# Mutations in a minibinder directed at a DUF695 domain-containing protein

The target was a DUF695 domain-containing protein from a bacterium of the genus Emticicia, possibly one domain of the full protein.

Target sequence: MTDKSIVAIIPYNPTEVWVFENGKPTELTTIEMDKIERLLEAYIREYNVPQLKRYNQWNEAFPKEHYKKEKFIIDLKRYKRQYVAIINAKGEKEVWINCFCSNPKYWEKYIVEVLDGGNCYFNLKINLTKDTYYDLMVN

The site included a helical stretch around target R54, Q57, W58 and A61, strand residues such as N123, and loops bearing W18, F62, E113 to D116 and M137. The binder was an 85-residue minibinder.

Starting sequence: MKIPGKEGKWRLIFRVKIIVLPLNGGSYEMIEYTEIVDYEGLLDLLAAMKIKKDVTKKAEKIIKELNLPDNTFIFIKTERIERLN

In silico complex, binder last:
């Protein structure tokens, strides 16, 4: 069951929403939103594996610096998400997922845009038809 | 950092650090440089992220060309964005 307190749908509008170059607006069903969350969890778990290795390498190299795990590892429980969904030129459903650990008042209506915010801000695209992802970007 | 979100001629200035971590607590090695990218057009978040991704790819090519080891890290900071026009 998708938690509306942490997930917002931002409608795709090609004149105002830049995250896809092409596409037709589409809606997301509850089943699709549950699928998005399952895929997101799996993909971030996959991302975290090498990141844990990098955290351990960093901590071994600089033991006195006490670098926090959260600079390397994403814990999805700490994030809100924005979904922007389209149907692409091949008829496949794709969704851009924008995640952030902050709480800006506008997050339910407008895309949260922060550069160089570290692990607190990341986004990716999921192709729901193919069960694949691409363009994972951690800021 | 705040993204301009408008059309213009822009200069993005990045500080790039390539760090080879020491094994067993020794010294580390670092390559550090400034990357300047001029961009003409709408500088929104997507454009800025794509530019930063290209800066990352250039750093990865340096790592490959110098045959740096697996314990090598890339850090990129956007120092500033300047409007040229």
């Amino acid at each position: 069951m998708t938690d509306k307190s942490i997930v917002a749908i931002i409608p795709y509008n090609p004149t105002e929403v830049w995250v896809f170059e092409n596409g037709k607006p589409t809606e997301l069903t509850t089943i699709e939103m549950d699928k998005i969350e399952r895929l997101l969890e799996a993909y971030i778990r996959e991302y975290n594996v090498p990141q844990l290795k990098r955290y351990n390498q960093w901590n071994e190299a600089f033991p006195k610096e006490h670098y926090k795990k959260e600079k390397f590892i994403i814990d999805l429980k700490r994030y809100k998400r924005q979904y922007v969904a389209i149907i692409n030129a091949k008829g496949e459903k794709e969704v851009w997922i924008n995640c952030f650990c902050s709480n800006p008042k506008y997050w339910e209506k407008y895309i949260v845009e922060v550069l160089d915010g570290g692990n607190c801000y990341f986004n990716l695209k999921i192709n729901l038809t193919k069960d694949t992802y691409y363009d994972l970007m951690v800021n | 950092m705040k993204i301009p979100g408008k059309e213009g001629k822009w200069r993005l200035i990045f500080r790039v650090k390539i760090i080879v971590l020491p094994l067993n607590g020794g010294s580390y090695e670092m390559i550090e440089y400034t990357e300047i990218v001029d961009y003409e057009g709408l500088l929104d978040l997507l454009a800025a992220m794509k530019i930063k991704k290209d800066v990352t790819k250039k750093a990865e090519k340096i790592i490959k060309e110098l045959n740096l080891p697996d314990n090598t890290f890339i850090f990129i900071k956007t120092e500033r964005i300047e409007r040229l026009n």

All structures and binding effects described here were computed, and none was measured. Each design was compared with the parent sequence, meaning the best one up to that point. Mutations always refer to the binder.

## 1. L45A and T78V

The verdict on the L45A, T78V variant was impaired predicted binding. In the parent, helix residue L45 lay against target W18 and E113, while strand residue T78 touched target L115 and hydrogen-bonded to D116. Alanine shortens the first side chain and valine removes the hydroxyl from the second, so either could have been costly. The variant could not be placed reliably on the target, and the parent was kept.

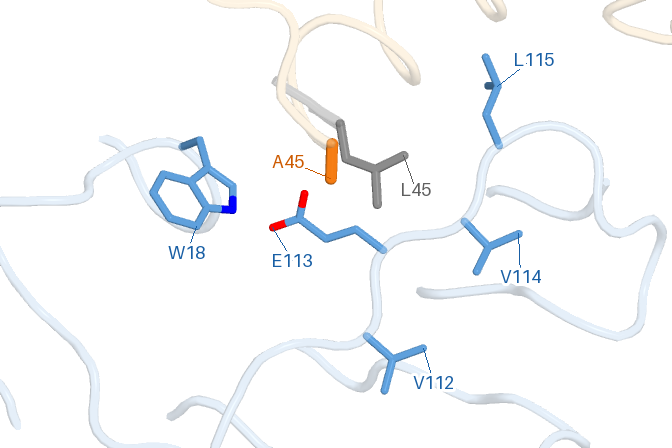
L45A near target W18, E113 and L115, with the old side chain in gray, the new one in orange and target residues in blue. These views use one predicted model apiece and draw its polar contacts as dashes; the text follows the consensus of the predictions, so the two can differ.

## 2. I19W, L45R, K50E and F75Y

Against the parent, this variant was predicted to bind more weakly and was dropped. Binder I19 and F75 had both rested on target W58, and both were enlarged. L45R put a charge where leucine had met target W18, and K50E reversed a charge that had paired with target E21. Crowding or repulsion was plausible, but the modelled complex was too uncertain to show either.

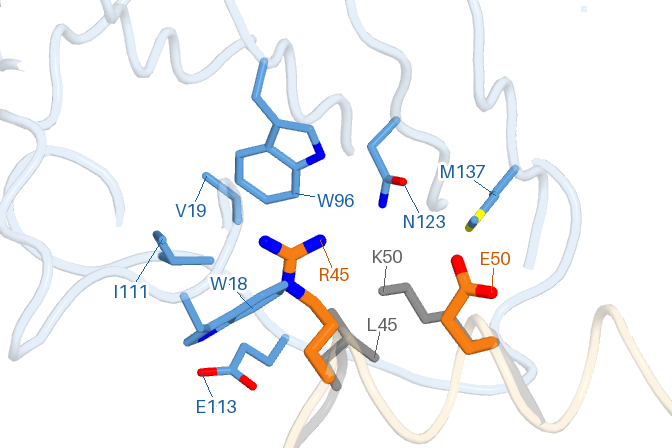
L45R and K50E near target W18, E113 and M137, with the variant laid onto the earlier design's pose.

## 3. M1T, L45M, T72I and F73Y

With these mutations, the binder ended up with worse predicted binding. Its M1 had made a backbone hydrogen bond to target L115, T72 had grazed target R54, and F73 had lain against R54 and W58. L45M and F73Y were chemically modest changes, yet no dependable binding arrangement emerged. The cause could not be assigned, and the parent stood.

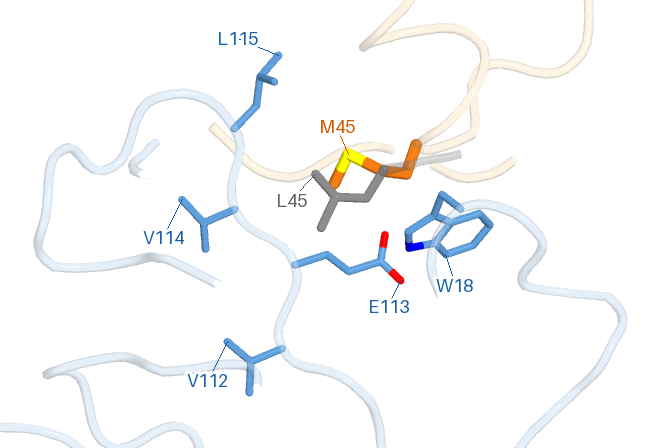
L45M beside target W18, E113 and L115.

## 4. M1P, L21R, L45V and L46Y

This variant was also judged a poorer binder in the predictions and was set aside. Binder loop residue L21 had nestled among target Q57, W58, A61 and F62, a largely nonpolar patch that may suit arginine poorly. L45V and L46Y reshaped the helix face against target W18, and M1P constrained a backbone that had bonded to target L115. The variant's own contacts could not be established.

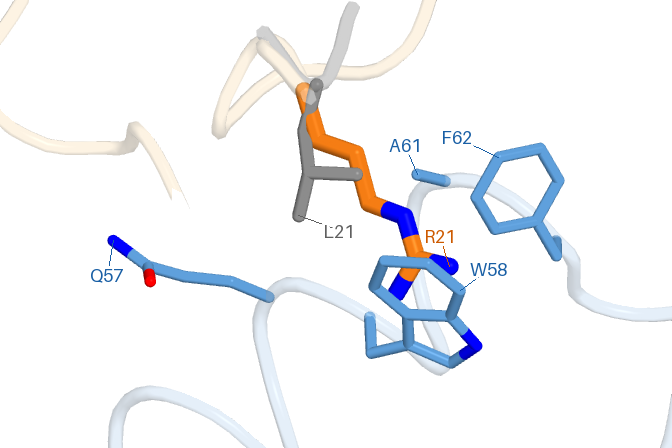
L21R among target Q57, W58, A61 and F62, with the variant laid onto the earlier design's pose.

## 5. G5K, D44S, M49Q and F73H

Compared with the parent, this variant was predicted to bind more tightly, and it became the new parent sequence. Binder K5 formed a salt bridge with target E113, where glycine had made no stable contact. Binder S44 sat against target W18, which aspartate had only brushed.

Like methionine, binder Q49 touched target M137, but its amide also hydrogen-bonded to N123 and N139. Binder H73 kept a ring against target R54 and W58 while adding hydrogen bonds to both and to Q57. The salt bridge from binder K50 to target E21 was lost. Adding polar partners while preserving packing probably helped, although no mutation was tested alone.

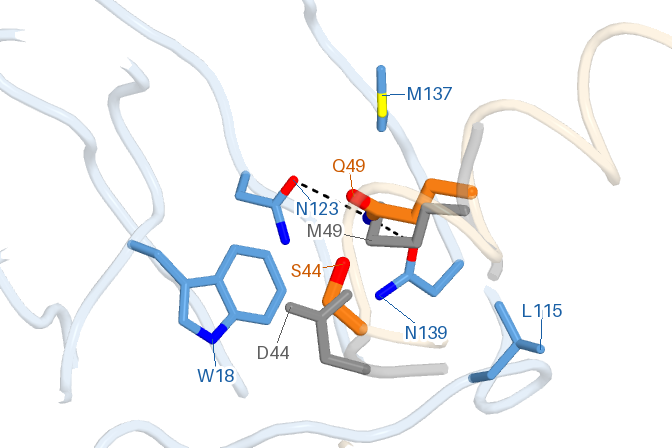
M49Q and D44S with target W18, N123, M137 and N139.

## 6. I3V, A48E, K52R and I76A

These mutations left the binder with weaker predicted binding and were discarded. Binder R52 hydrogen-bonded to target N139 in place of the lysine's salt bridge to D116, so conserving charge did not conserve the pairing. Binder A76 lost a faint contact with the same aspartate.

Around target L115, binder E48 stayed in contact and L45 gained contact, but V3 reached it less well than isoleucine, and both T78's packing and M1's backbone bond disappeared. Binder K5 also packed less against target E113. A looser hold on this target loop may explain the decline.

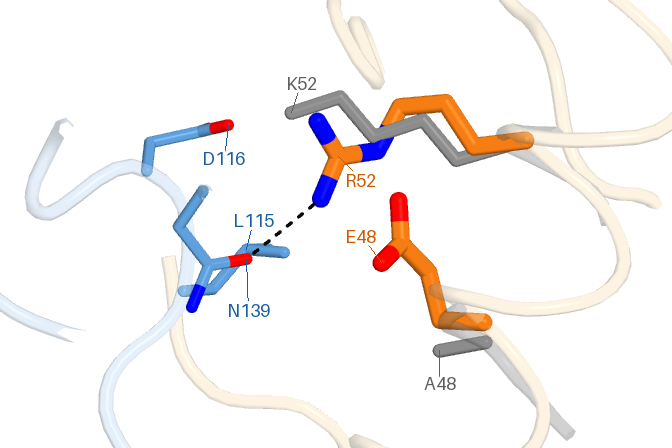
K52R and A48E with target L115, D116 and N139.

## 7. L42V, L46N, K52E and H73Q

The verdict on this variant was severely impaired predicted binding, and the parent was retained. K52E placed an acid where lysine had paired with target D116, inviting repulsion. L42V and L46N reduced the nonpolar surface available to target W18, and H73Q removed the ring beside target R54 and W58. These remained possible causes only, as the model found no trustworthy placement.

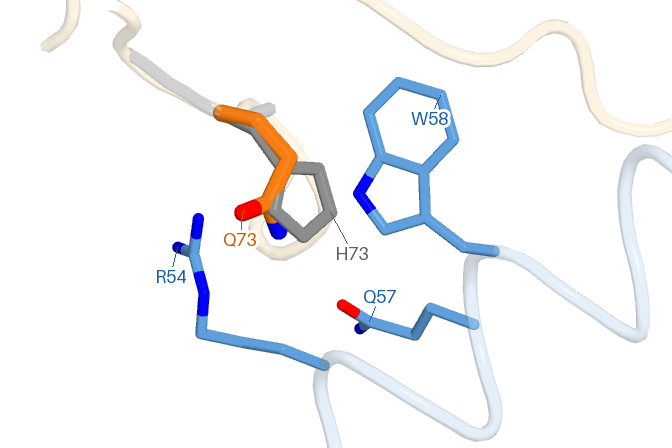
H73Q near target R54, Q57 and W58, with the variant laid onto the earlier design's pose.

## 8. K53Q and H73F

This variant and the parent were predicted to bind about equally, so the parent stayed. Phenylalanine gave up the histidine's hydrogen bonds but still lay against target R54 and W58, and binder T72 gained a backbone hydrogen bond to R54. Binder Q53 just reached target M137, where lysine had no regular partner. The result suggested that ring packing at position 73 mattered more than the histidine's polar contacts.

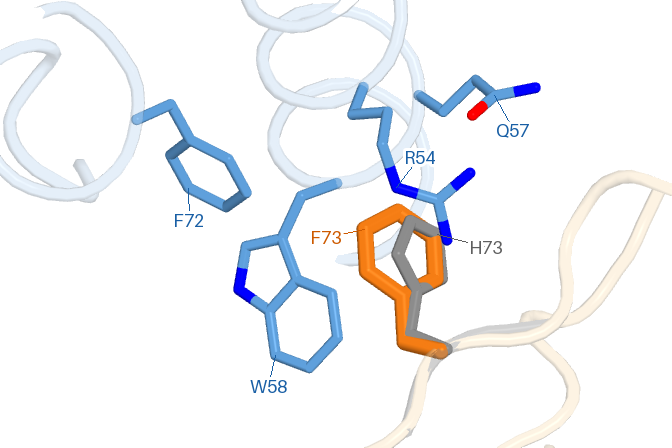
H73F with target R54, Q57 and W58.

## 9. L23K, N24R, L43I and T56E

With this set, the binder ended up with better predicted binding, and all four mutations were carried forward. None of these positions had held a stable target contact, and afterwards only R24 skimmed target E60 and A61. Nearby, binder G25 gained a backbone hydrogen bond with target A61. Binder L42 replaced L46 against target W18, and Q49 lost its bond to target N139. The benefit may have been indirect, perhaps through a repositioned binder loop.

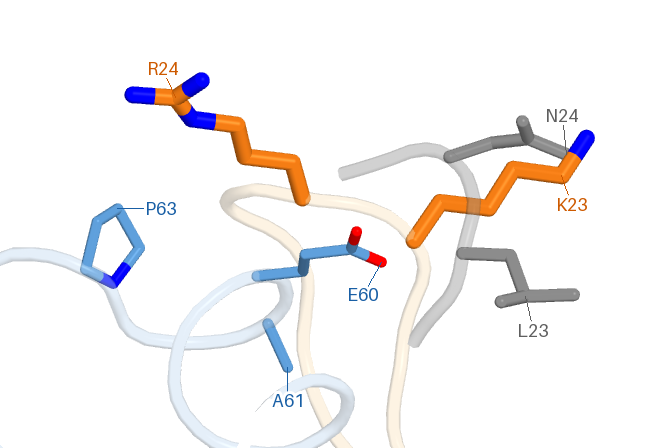
N24R and L23K near target E60, A61 and P63, with the old binder laid onto the new pose.

## 10. K53Q

Alone, K53Q gave an equivalent binder in the predictions and was not adopted. The glutamine lightly touched target M137, whereas the lysine had no lasting contact. Binder L46 displaced L42 at target W18, and Q49 recovered its bond to target N139. These rearrangements brought no apparent net benefit.

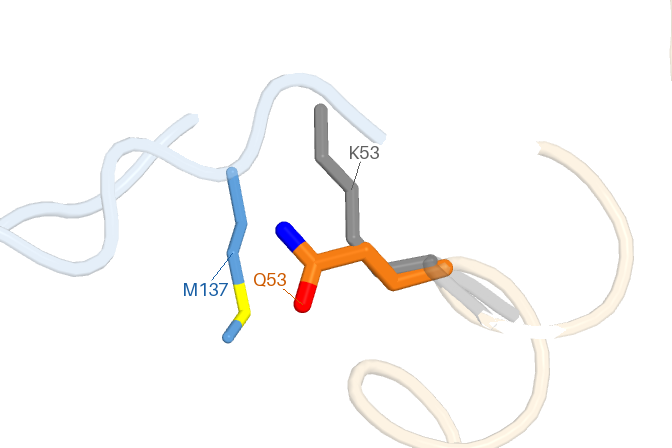
K53Q beside target M137.

## 11. A48V

Relative to the parent, the A48V variant was predicted to bind more tightly and took its place. On the binder helix, alanine had only grazed target L115, while valine settled against it. Binder L45 gained contacts with target W18 and L115, and L46 with W18, although M1 lost its backbone bond to L115. Here the gain belonged to a single mutation. The branched nonpolar side chain probably filled space beside the target leucine and seated the helix better.

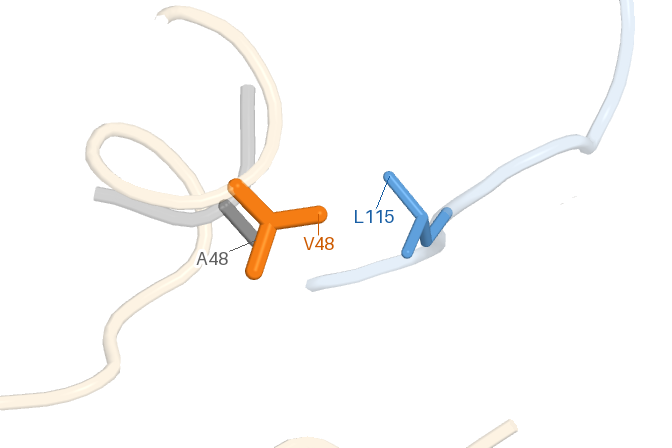
A48V beside target L115.

## 12. K53Q

As for K53Q on this parent, predicted binding stayed about the same, and the lysine was kept. Binder K53 now hydrogen-bonded to the backbone of target L136 and lay against M137. Glutamine did the same, which suggested that a long hydrogen-bond donor sufficed with or without a charge.

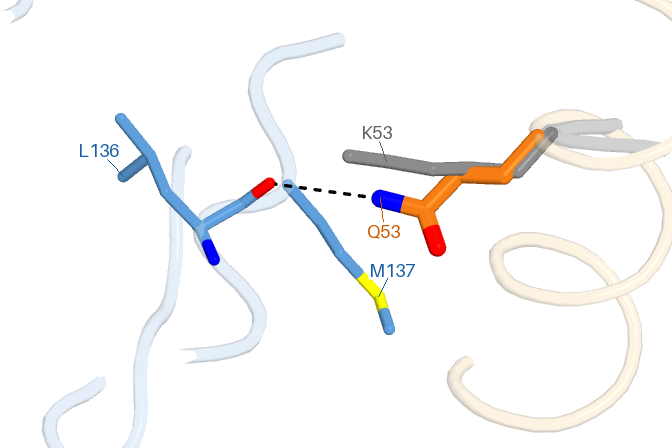
K53Q with target L136 and M137.

## 13. S27K and I76V

The verdict on this pair was improved predicted binding, and both mutations entered the parent sequence. Binder loop position 27 had no persistent target contact as serine or lysine. Strand position 76 only brushed target D116 as either isoleucine or valine. The contacts did not explain the gain.

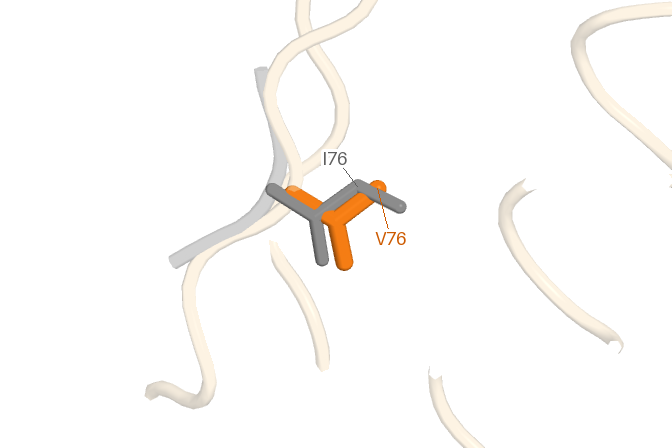
I76V, with no target residue close enough to be drawn.

## 14. P22S, L45Y, K52Y and F75Y

Against the parent, this variant was predicted to bind far more weakly and was rejected. P22S removed a rigid loop residue that had rested on target A61 and F62, and K52Y removed the charge paired with target D116. Tyrosine also added bulk at position 45, beside target E113 and L115, and a hydroxyl at position 75, beside target W58. Without a credible modelled complex, these effects could not be separated.

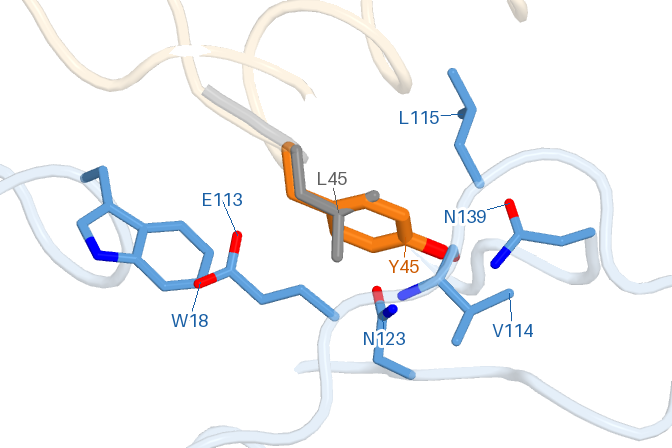
L45Y near target W18, E113 and L115, with the variant laid onto the earlier design's pose.

## 15. M1V, L46K, Q49M and H73K

With these changes, the binder ended up far worse in predicted binding, and the parent remained. Binder L46 had occupied a nonpolar patch of target W18, V19 and W96, probably a poor setting for lysine. Methionine could not reproduce Q49's hydrogen bonds to target N123 and N139, and H73K swapped a ring for a positive charge near target R54. Binder M1 had only skimmed target L115. The variant's position on the target was unresolved.

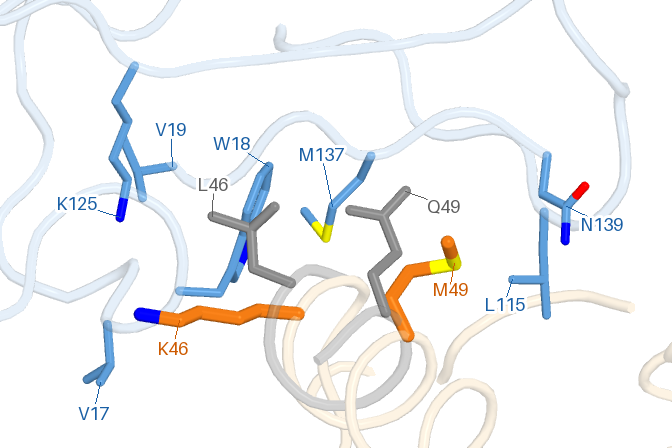
L46K and Q49M with target W18, V19, M137 and N139.

## 16. K6E, E29K, K53Q and E79L

This variant was judged an improved binder in the predictions, and its mutations were kept. Binder strand positions 6, 29 and 79 had no stable target contacts before or after. Binder Q53 retained the hydrogen bond to the backbone of target L136 but no longer lay against M137. Since K53Q alone had been neutral, the other mutations probably contributed, though the contacts did not show how.

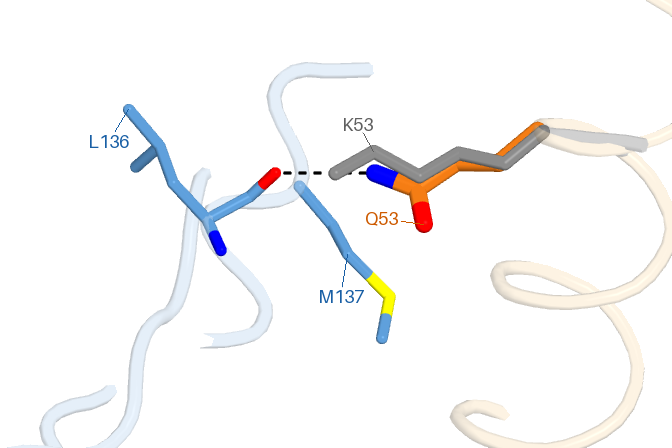
K53Q near target L136 and M137.

## Final design and the target's preferences

Design 16 was the best overall, combining the mutations of designs 5, 9, 11, 13 and 16. Its predicted binding was far better than that of the starting sequence, and its interface was modelled with confidence.

Final sequence: MKIPKEEGKWRLIFRVKIIVLPKRGGKYKMIEYTEIVDYEGLISLLAVQKIKQDVEKKAEKIIKELNLPDNTHIFVKTLRIERLN

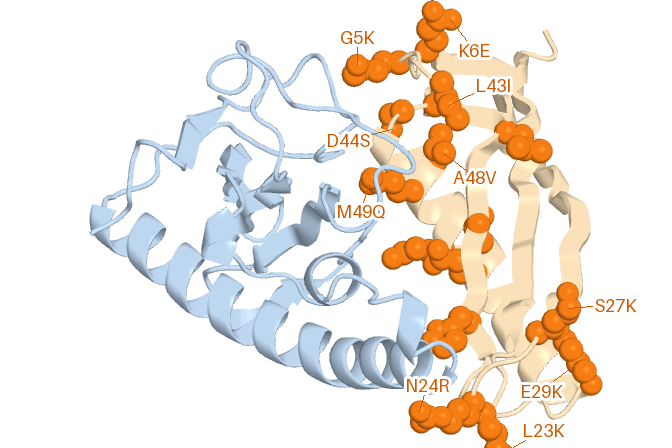
The whole final complex, with the target in pale blue, the binder in pale orange and side chains that differ from the start as orange spheres.

The predictions favored nonpolar side chains over the target's hydrophobic patches. Binder I19, L21, P22, Y28 and F75 covered the region around target W58, A61 and F62, alongside a ring at position 73, either histidine or phenylalanine. Binder L42 and L46 met target W18, while I3, L45 and V48 surrounded target L115. Valine in place of alanine at position 48 was the only gain isolated to one mutation.

Around these patches, the favored designs supplied matched polar partners. Binder K5, K50 and K52 paired with target E113, D135 and D116, respectively, and binder D70 with target K53. Binder T78 hydrogen-bonded to target D116, and Q49 to target N123 and N139. Binder position 53 accepted lysine or glutamine.

The predictions disfavored designs that replaced binder L45, L46 or K52, put arginine at position 21, put tyrosine at position 75, or used glutamine or lysine at position 73. Each of those mutations came with others, so they are best avoided as suspected rather than established causes of weaker predicted binding.